# Side-chain replacements in a minibinder against a RelE/ParE family toxin

Target, a type II toxin-antitoxin system RelE/ParE family toxin from Acidaminococcus: MERLWMEVTLWTGSKRSTICNYHFQFTETAAADLDEILSYMANELNNPQAAAVFFSNLEDKIQETCHYPYSGPELRNDFIVTETVRMKVVDSYLFYYVIRECLETVIILRIVYGPRNQKEIQQNLSL

Starting binder, 82 residues: MSLMINMFMSSPKMAQKFPDLMEKLRQKMMEMRQQYAQQGGAMSEDEFEDMLEKELVDMMSPELKKEWEKRSEIAKEPAANQ

Backbone model:
């Protein structure tokens, strides 16, 4: 039931450019995270412009990360032992990602509100 | 626009609600990406992204189009009105 990773790899084409060396992909969990954040800003806060600004800032940061994939600080904890997980900050949020060098791809694992309990979130990161 | 396409095609809500159609859209995107990779630079990436979006939207049911349009409104440039 984990074959969705292979299918997600096929979606990287629209971000492939001569300026950006790596591509990016979302896990299903990360896509759900982003949809929840944007819906919260646009609908619950009734502030669609804040959602658009965050979306633009997130896209910029992801493009920077695709250009410099190793620039994000590594997470070091007892819960993430099989993958080198990195993070980046965007406004009040952050995203966790891993690098798949053979695919030249940054895989976004989660996008979360920064004041949340990051320790709990880090325990549940998966591809 | 590529962030929104990536988010939408990875969405578990859309995959659960429209499983057959989302699978067809994913297959179409794969086909178009393979063709683009083989073109040797004949089309710019911006042109390809526009064509890809159009082709995918043309395959969408009216209900799925409404979901796409709702989410894609966020991707529009906010600074153009400021």
């Amino acid at each position: 039931m984990e074959r969705l990773w292979m299918e997600v790899t096929l979606w990287t084409g629209s971000k492939r450019s001569t300026i950006c060396n790596y591509h990016f992909q979302f896990t299903e969990t990360a896509a759900a995270d982003l949809d929840e954040i944007l819906s919260y800003m646009a609908n619950e806060l009734n502030n669609p412009q804040a959602a658009a600004v965050f979306f633009s800032n997130l896209e910029d940061k992801i493009q920077e990360t695709c250009h410099y994939p190793y620039s994000g600080p590594e997470l070091r904890n007892d819960f993430i032992v099989t993958e080198t997980v990195r993070m980046k900050v965007v406004d009040s949020y952050l995203f966790y990602y891993v690098i798949r060098e053979c695919l030249e791809t940054v895989i976004i694992l989660r996008i979360v509100y920064g004041p949340r309990n990051q320790k709990e979130i880090q325990q549940n990161l998966s591809l | 626009m590529s962030l929104m396409i990536n988010m939408f095609m990875s969405s578990p809500k859309m995959a659960q609600k429209f499983p057959d159609l989302m699978e067809k859209l994913r297959q179409k995107m794969m086909e178009m990406r393979q063709q683009y990779a083989q073109q040797g630079g004949a089309m710019s990436e911006d042109e390809f992204e526009d064509m890809l979006e159009k082709e995918l939207v043309d395959m969408m049911s009216p209900e799925l189009k409404k979901e796409w349009e709702k989410r894609s409104e966020i991707a529009k440039e906010p600074a153009a009105n400021q």

The site combined a target strand (H23, F24, F26) with a helical surface, where hydrophobic L34, L38, F55 and L58 lay near acidic D35 and E59. The starting binder met it with helix 1 (L3, M4, N6, M7), helix 2 (P12, K13) and helix 5 (R71, I74, A75, P78).

Every structure and outcome here was computed, and none was measured. Each mutant was made from the running best and compared with it. Replacements always refer to the binder.

## Helix 1 and the target strand

L3R ranked far lower than the starting design. Binder L3 had nestled among target F24, F26, F55, L58 and E59, whereas the arginine mutant could not be placed reliably. Burying a charge in this mostly hydrophobic pocket probably cost more than pairing with E59 could repay.

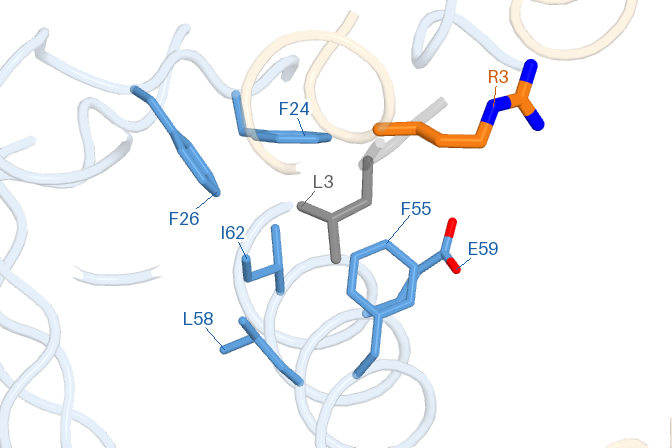
L3R beside target F24, F26, F55, L58 and E59, with the old side chain in gray, the new one in orange and target residues in blue. Dashes in these pictures mark polar contacts in a single prediction; the text counts only contacts that most of the models share.

S2G+S10V underperformed by a wide margin in silico. Binder S2, in the N-terminal loop, had only grazed target F24 and E59, and S10 in helix 1 had lightly brushed F26, T27, E28 and A31. Such faint contacts did not explain why the mutant lacked a dependable binding mode.

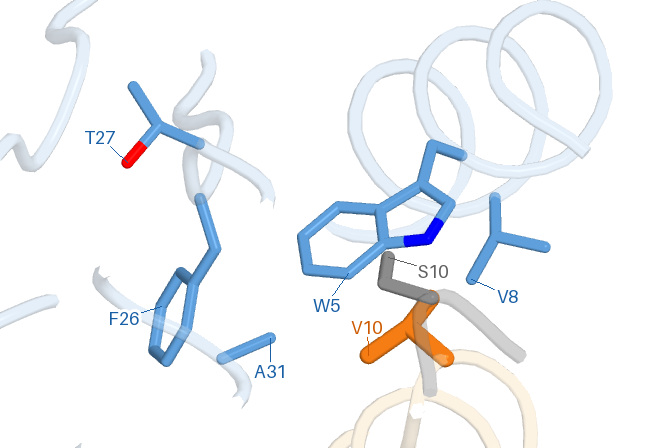
S10V with target F26, T27 and A31.

N6M was predicted to be strongly deleterious. Binder N6 had rested against target F24, and with methionine the position of the binder became uncertain. Asparagine may suit this spot because its short amide can lie against the ring while offering hydrogen bonds to an exposed strand edge.

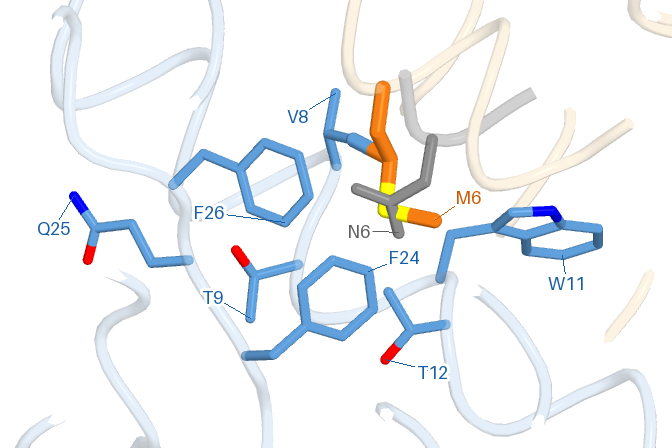
N6M near target F24, Q25 and F26.

## Helix 3 and the hydrophobic surface

L25W+R26F ranked much worse. Neither of these helix 3 residues had touched the target consistently, so the contacts gave no reason for the absence of a convincing complex. The bulky aromatics may have disturbed the binder's own fold.

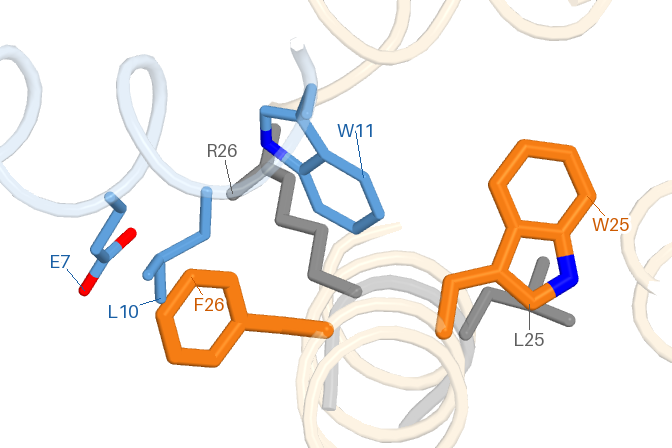
L25W+R26F, overlaid on the earlier binding mode, with target E7, L10 and W11.

I74V was expected to be a far weaker binder. In helix 5, I74 had lain across target L38, A51, A52 and F55, but the valine mutant found no well-defined position. Valine is just one carbon smaller, which suggested that this patch needed the full reach of isoleucine.

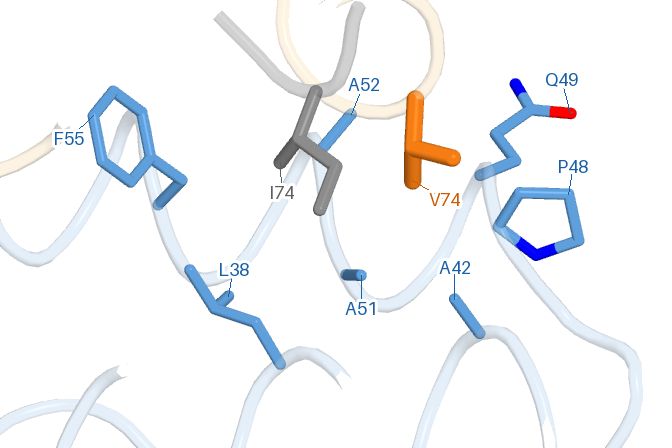
I74V with target L38, A51, A52 and F55.

M7A+E77A outperformed the starting design in silico and became the running best. Binder M7 had stretched across target F26, A31, L34 and L38, while A7 retained only F26. In helix 5, E77 had made no lasting contact, and A77 just reached target A52. The binder shifted, bringing its L3 against target I62 and its E45 into a hydrogen bond with target H23. Smaller side chains may have let it settle more comfortably, although neither replacement was tested alone.

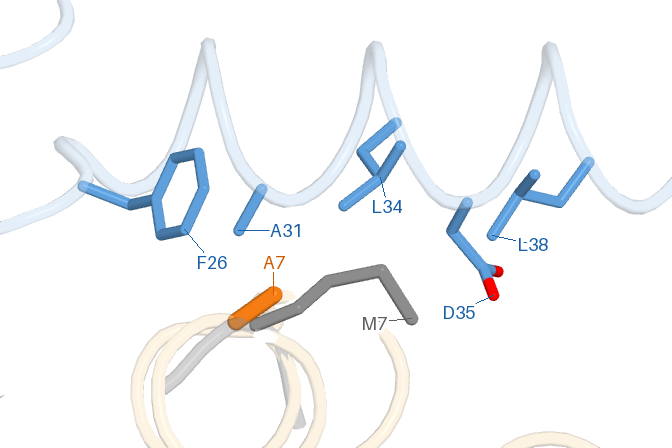
M7A with target F26, A31, L34 and L38.

## The N-terminus and the side of helix 5

M1Q ranked higher and was carried forward. Binder M1 had no persistent partner, but Q1 hydrogen-bonded to the backbone of target Y22 and F24 and lay against H23 and F24. The glutamine amide probably helped by tying a loose terminus to the strand.

The binder also moved again. Its L3 backbone gained a hydrogen bond to target E59, and I74 and A77 reached target A42 and P48, respectively. The recently acquired contacts of L3 with target I62 and of E45 with target H23 were lost.

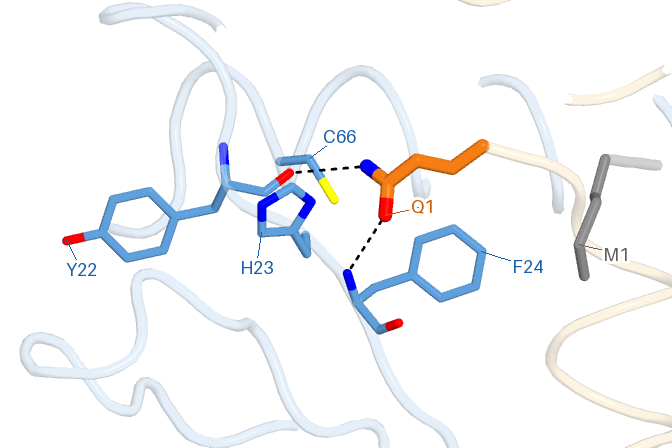
M1Q beside target Y22, H23 and F24.

Q34M+A75E underperformed the running best in silico. Binder position 34, in helix 3, stayed out of regular contact with either side chain. E75 leaned on target F55 as A75 had, but it brought a negative charge close to target E59, and binder I74 exchanged target A42 for A51. Repulsion between the glutamates was a plausible cause, though an effect of Q34M could not be excluded.

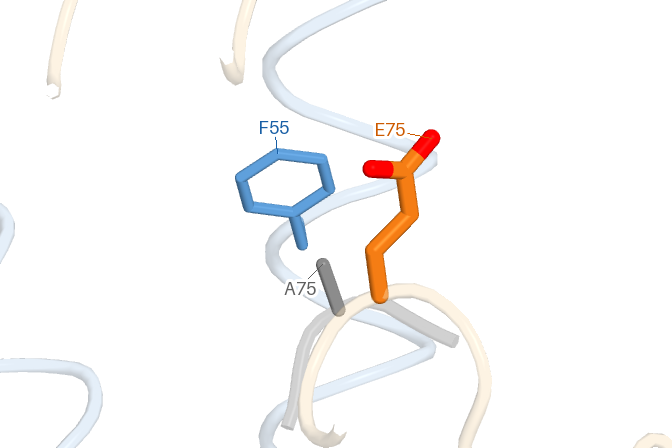
A75E next to target F55.

For Q1Y+S2R, the ranking was far worse. Binder Y1 gave up the glutamine's hydrogen bonds to the strand, instead touching target F24, I62, Q63 and C66 and bonding to the backbone of I62 and Q63. R2 remained at the margin of target F24. The hydrogen bonds from binder N6 to the target F24 backbone and from the L3 backbone to target E59 disappeared, and I74 again moved from target A42 to A51. The tyrosine's new contacts apparently did not make up for the looser hold on the strand, but the arginine may also have contributed.

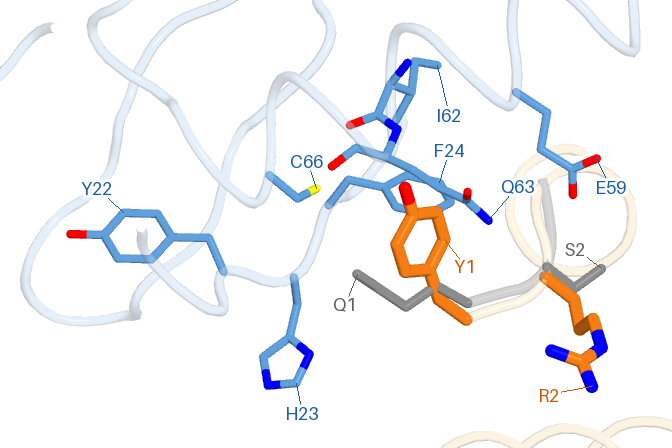
Q1Y+S2R among target Y22, H23, F24, E59, I62, Q63 and C66.

## Around target D35

M4E+K13R was predicted to be highly deleterious. Binder M4 had covered target F55, and K13 in helix 2 had formed a salt bridge with target D35. No trustworthy complex emerged for the mutant. Since arginine preserves the positive charge, placing a carboxylate against an aromatic ring seemed the likelier problem, but the two replacements were not separated.

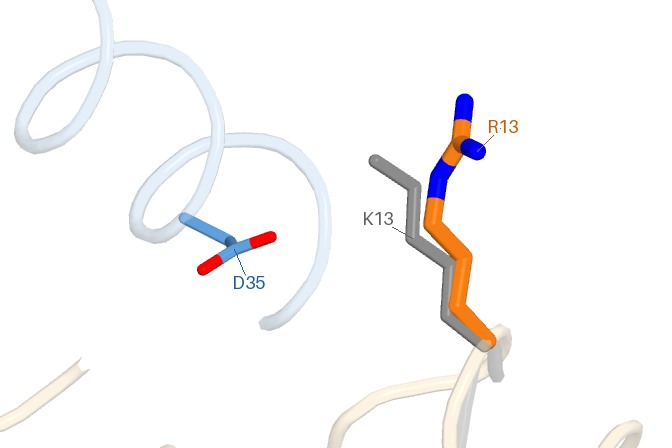
K13R with target D35.

R71A ranked far below the running best. It removed the salt bridge between binder helix 5 and target D35, and the binder no longer docked in a well-supported way. Binder K13 was still present, so its charge evidently could not substitute for the arginine.

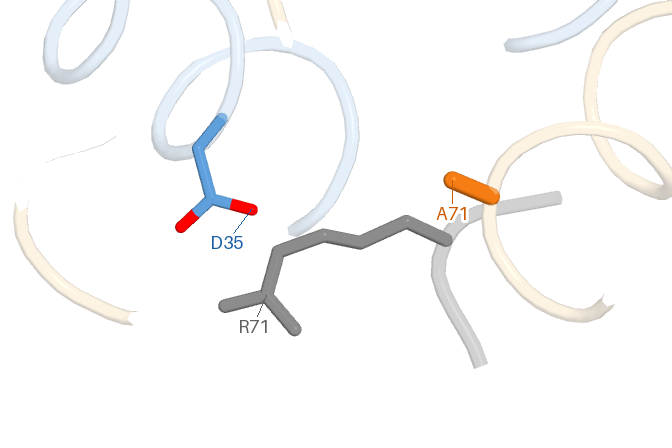
R71A with target D35.

With P12L, the design was expected to be a much weaker binder. P12 in helix 2 had fitted against target E28 and A32. The leucine kept only E28, and neighbouring binder K13 lost its salt bridge to target D35. The compact, rigid proline probably shaped this part of the binder to fit the target helix.

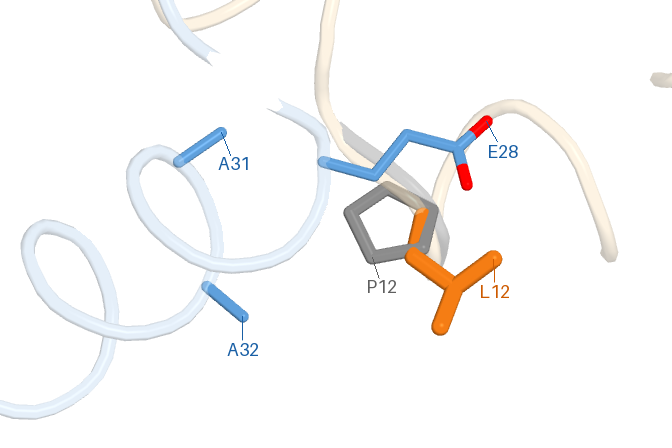
P12L with target E28, A31 and A32.

## The tip of helix 5 and the central interface

P78A+N81L ranked better and took over as the running best. By this stage, binder P78 and N81 had only skimmed target Q49. In the mutant, A78 sat against target A52, F55 and S56, and L81 against A52 and V53. The binder shifted so that I74 gained target A51 and F55 while leaving A42. Q1 lost its contact with target H23, and the L3 backbone lost its hydrogen bond to target E59.

Removing proline may have regularized helix 5, while leucine supplied a nonpolar partner for the target's alanine and valine. The gain could be credited only to the pair.

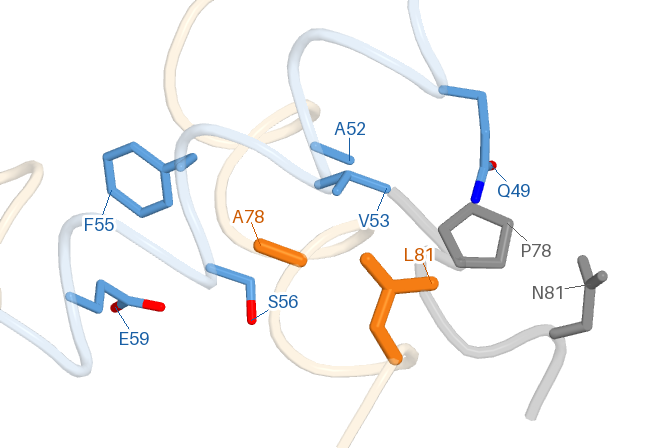
P78A+N81L with target Q49, A52, V53, F55 and S56.

L3H+R71Y substantially underperformed in silico. The mutant put a polar ring into the pocket of target F24, F26, F55, L58 and E59, and replaced the charged partner of target D35 with a neutral one. Its placement was unreliable, and either change could have been responsible.

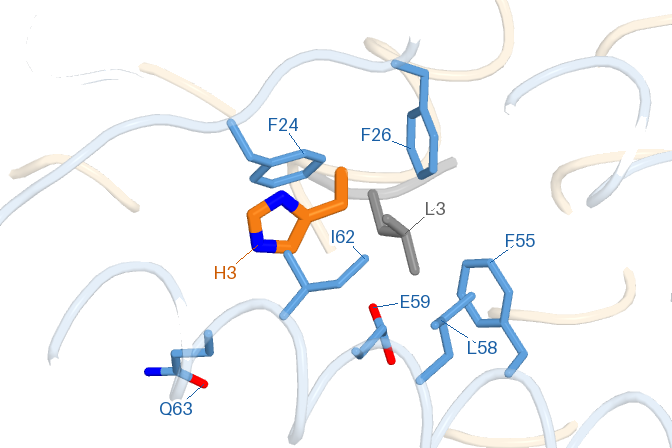
L3H with target F24, F26, F55, L58 and E59.

S2G+S10V, now made in the running best, was predicted to be roughly neutral and was not retained. Binder G2 grazed target F24 as S2 had. V10 stayed against target F26 but lacked the serine's hydrogen bond to that residue's backbone, while binder L3 gained target I62 and M4 gained target L38. The extra packing may have offset the lost bond. The same pair had ranked far lower in the starting design, so its effect depended on the rest of the binder.

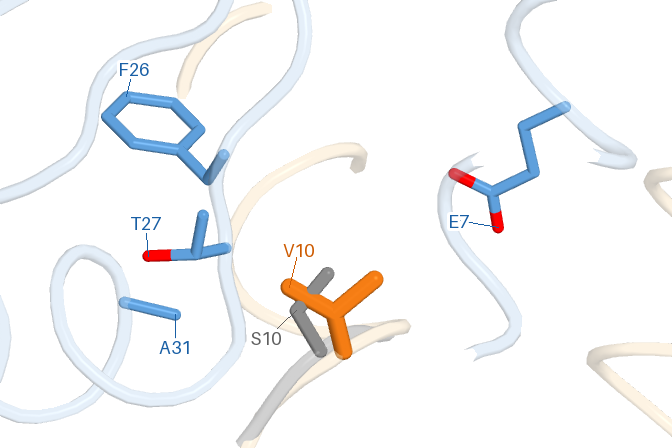
S10V near target F26, T27 and A31.

L3H on its own ranked far lower. The leucine's fit against target F24, F26, F55, L58 and E59 gave way to an ill-defined complex, even with binder R71 intact. Together with L3R, this suggested that the pocket was poorly suited to larger, polar side chains.

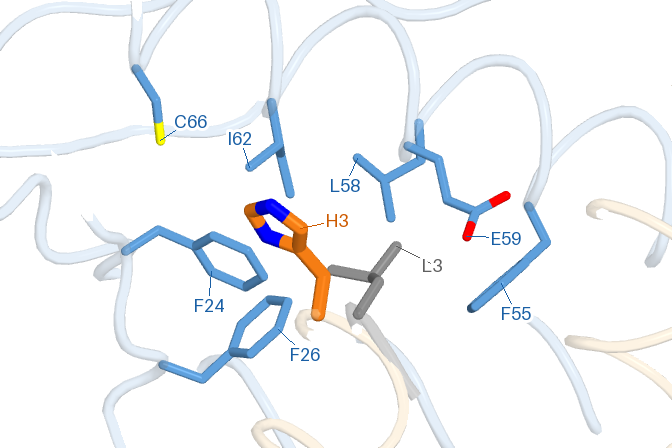
L3H among target F24, F26, F55, L58, E59 and I62.

N6T+A75L ranked much worse than the running best. The binder adopted a different binding mode, in which T6 touched target F55 and E59 as well as F24, and L75 lost the alanine's contact with F55 without finding another stable partner. Threonine lacks the asparagine amide, and leucine may have been too large for the space beside F55, but their separate effects were unknown.

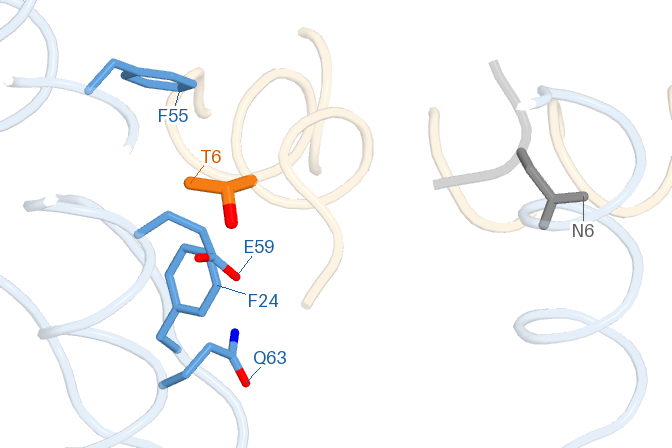
N6T with target F24, F55, E59 and Q63.

## The best design and the preferences of the site

The overall best design carried M1Q+M7A+E77A+P78A+N81L. It ranked far higher than the starting design, and its interface was predicted with confidence.

Its sequence: QSLMINAFMSSPKMAQKFPDLMEKLRQKMMEMRQQYAQQGGAMSEDEFEDMLEKELVDMMSPELKKEWEKRSEIAKAAAALQ

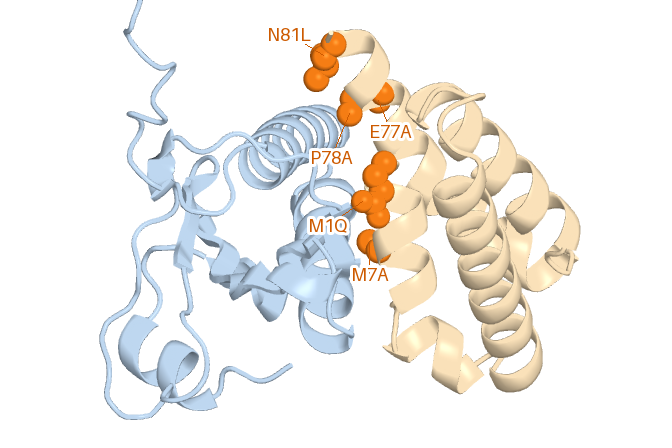
The whole final complex, with the target in pale blue, the binder in pale orange and side chains that differ from the start as orange spheres.

The predictions favored a nonpolar centre, with binder L3 in the pocket of target F24, F26, F55 and L58, and binder I74 across target L38, A51 and F55. Binder M4 and A75 also covered target F55. Alanine at binder positions 7 and 77 was favored as a pair, as were alanine at 78 and leucine at 81, which extended the packing to target A52, V53 and S56.

Along the target strand, the predictions favored neutral polar side chains. Binder Q1 hydrogen-bonded to the backbone of F24, N6 lay against that residue, and S10 bonded to the backbone of F26, although S10 could be replaced in one context. On the adjoining target helix, they favored a compact proline at binder position 12 against E28 and A32, and an arginine at 71 to pair with D35.

The predictions argued against arginine or histidine at binder position 3, methionine at 6, leucine at 12, loss of the charge at 71 and a shorter side chain at 74. On the less direct evidence of double mutants, they also discouraged acidic residues facing target F55 and E59, and bulky side chains at binder positions 1 and 75.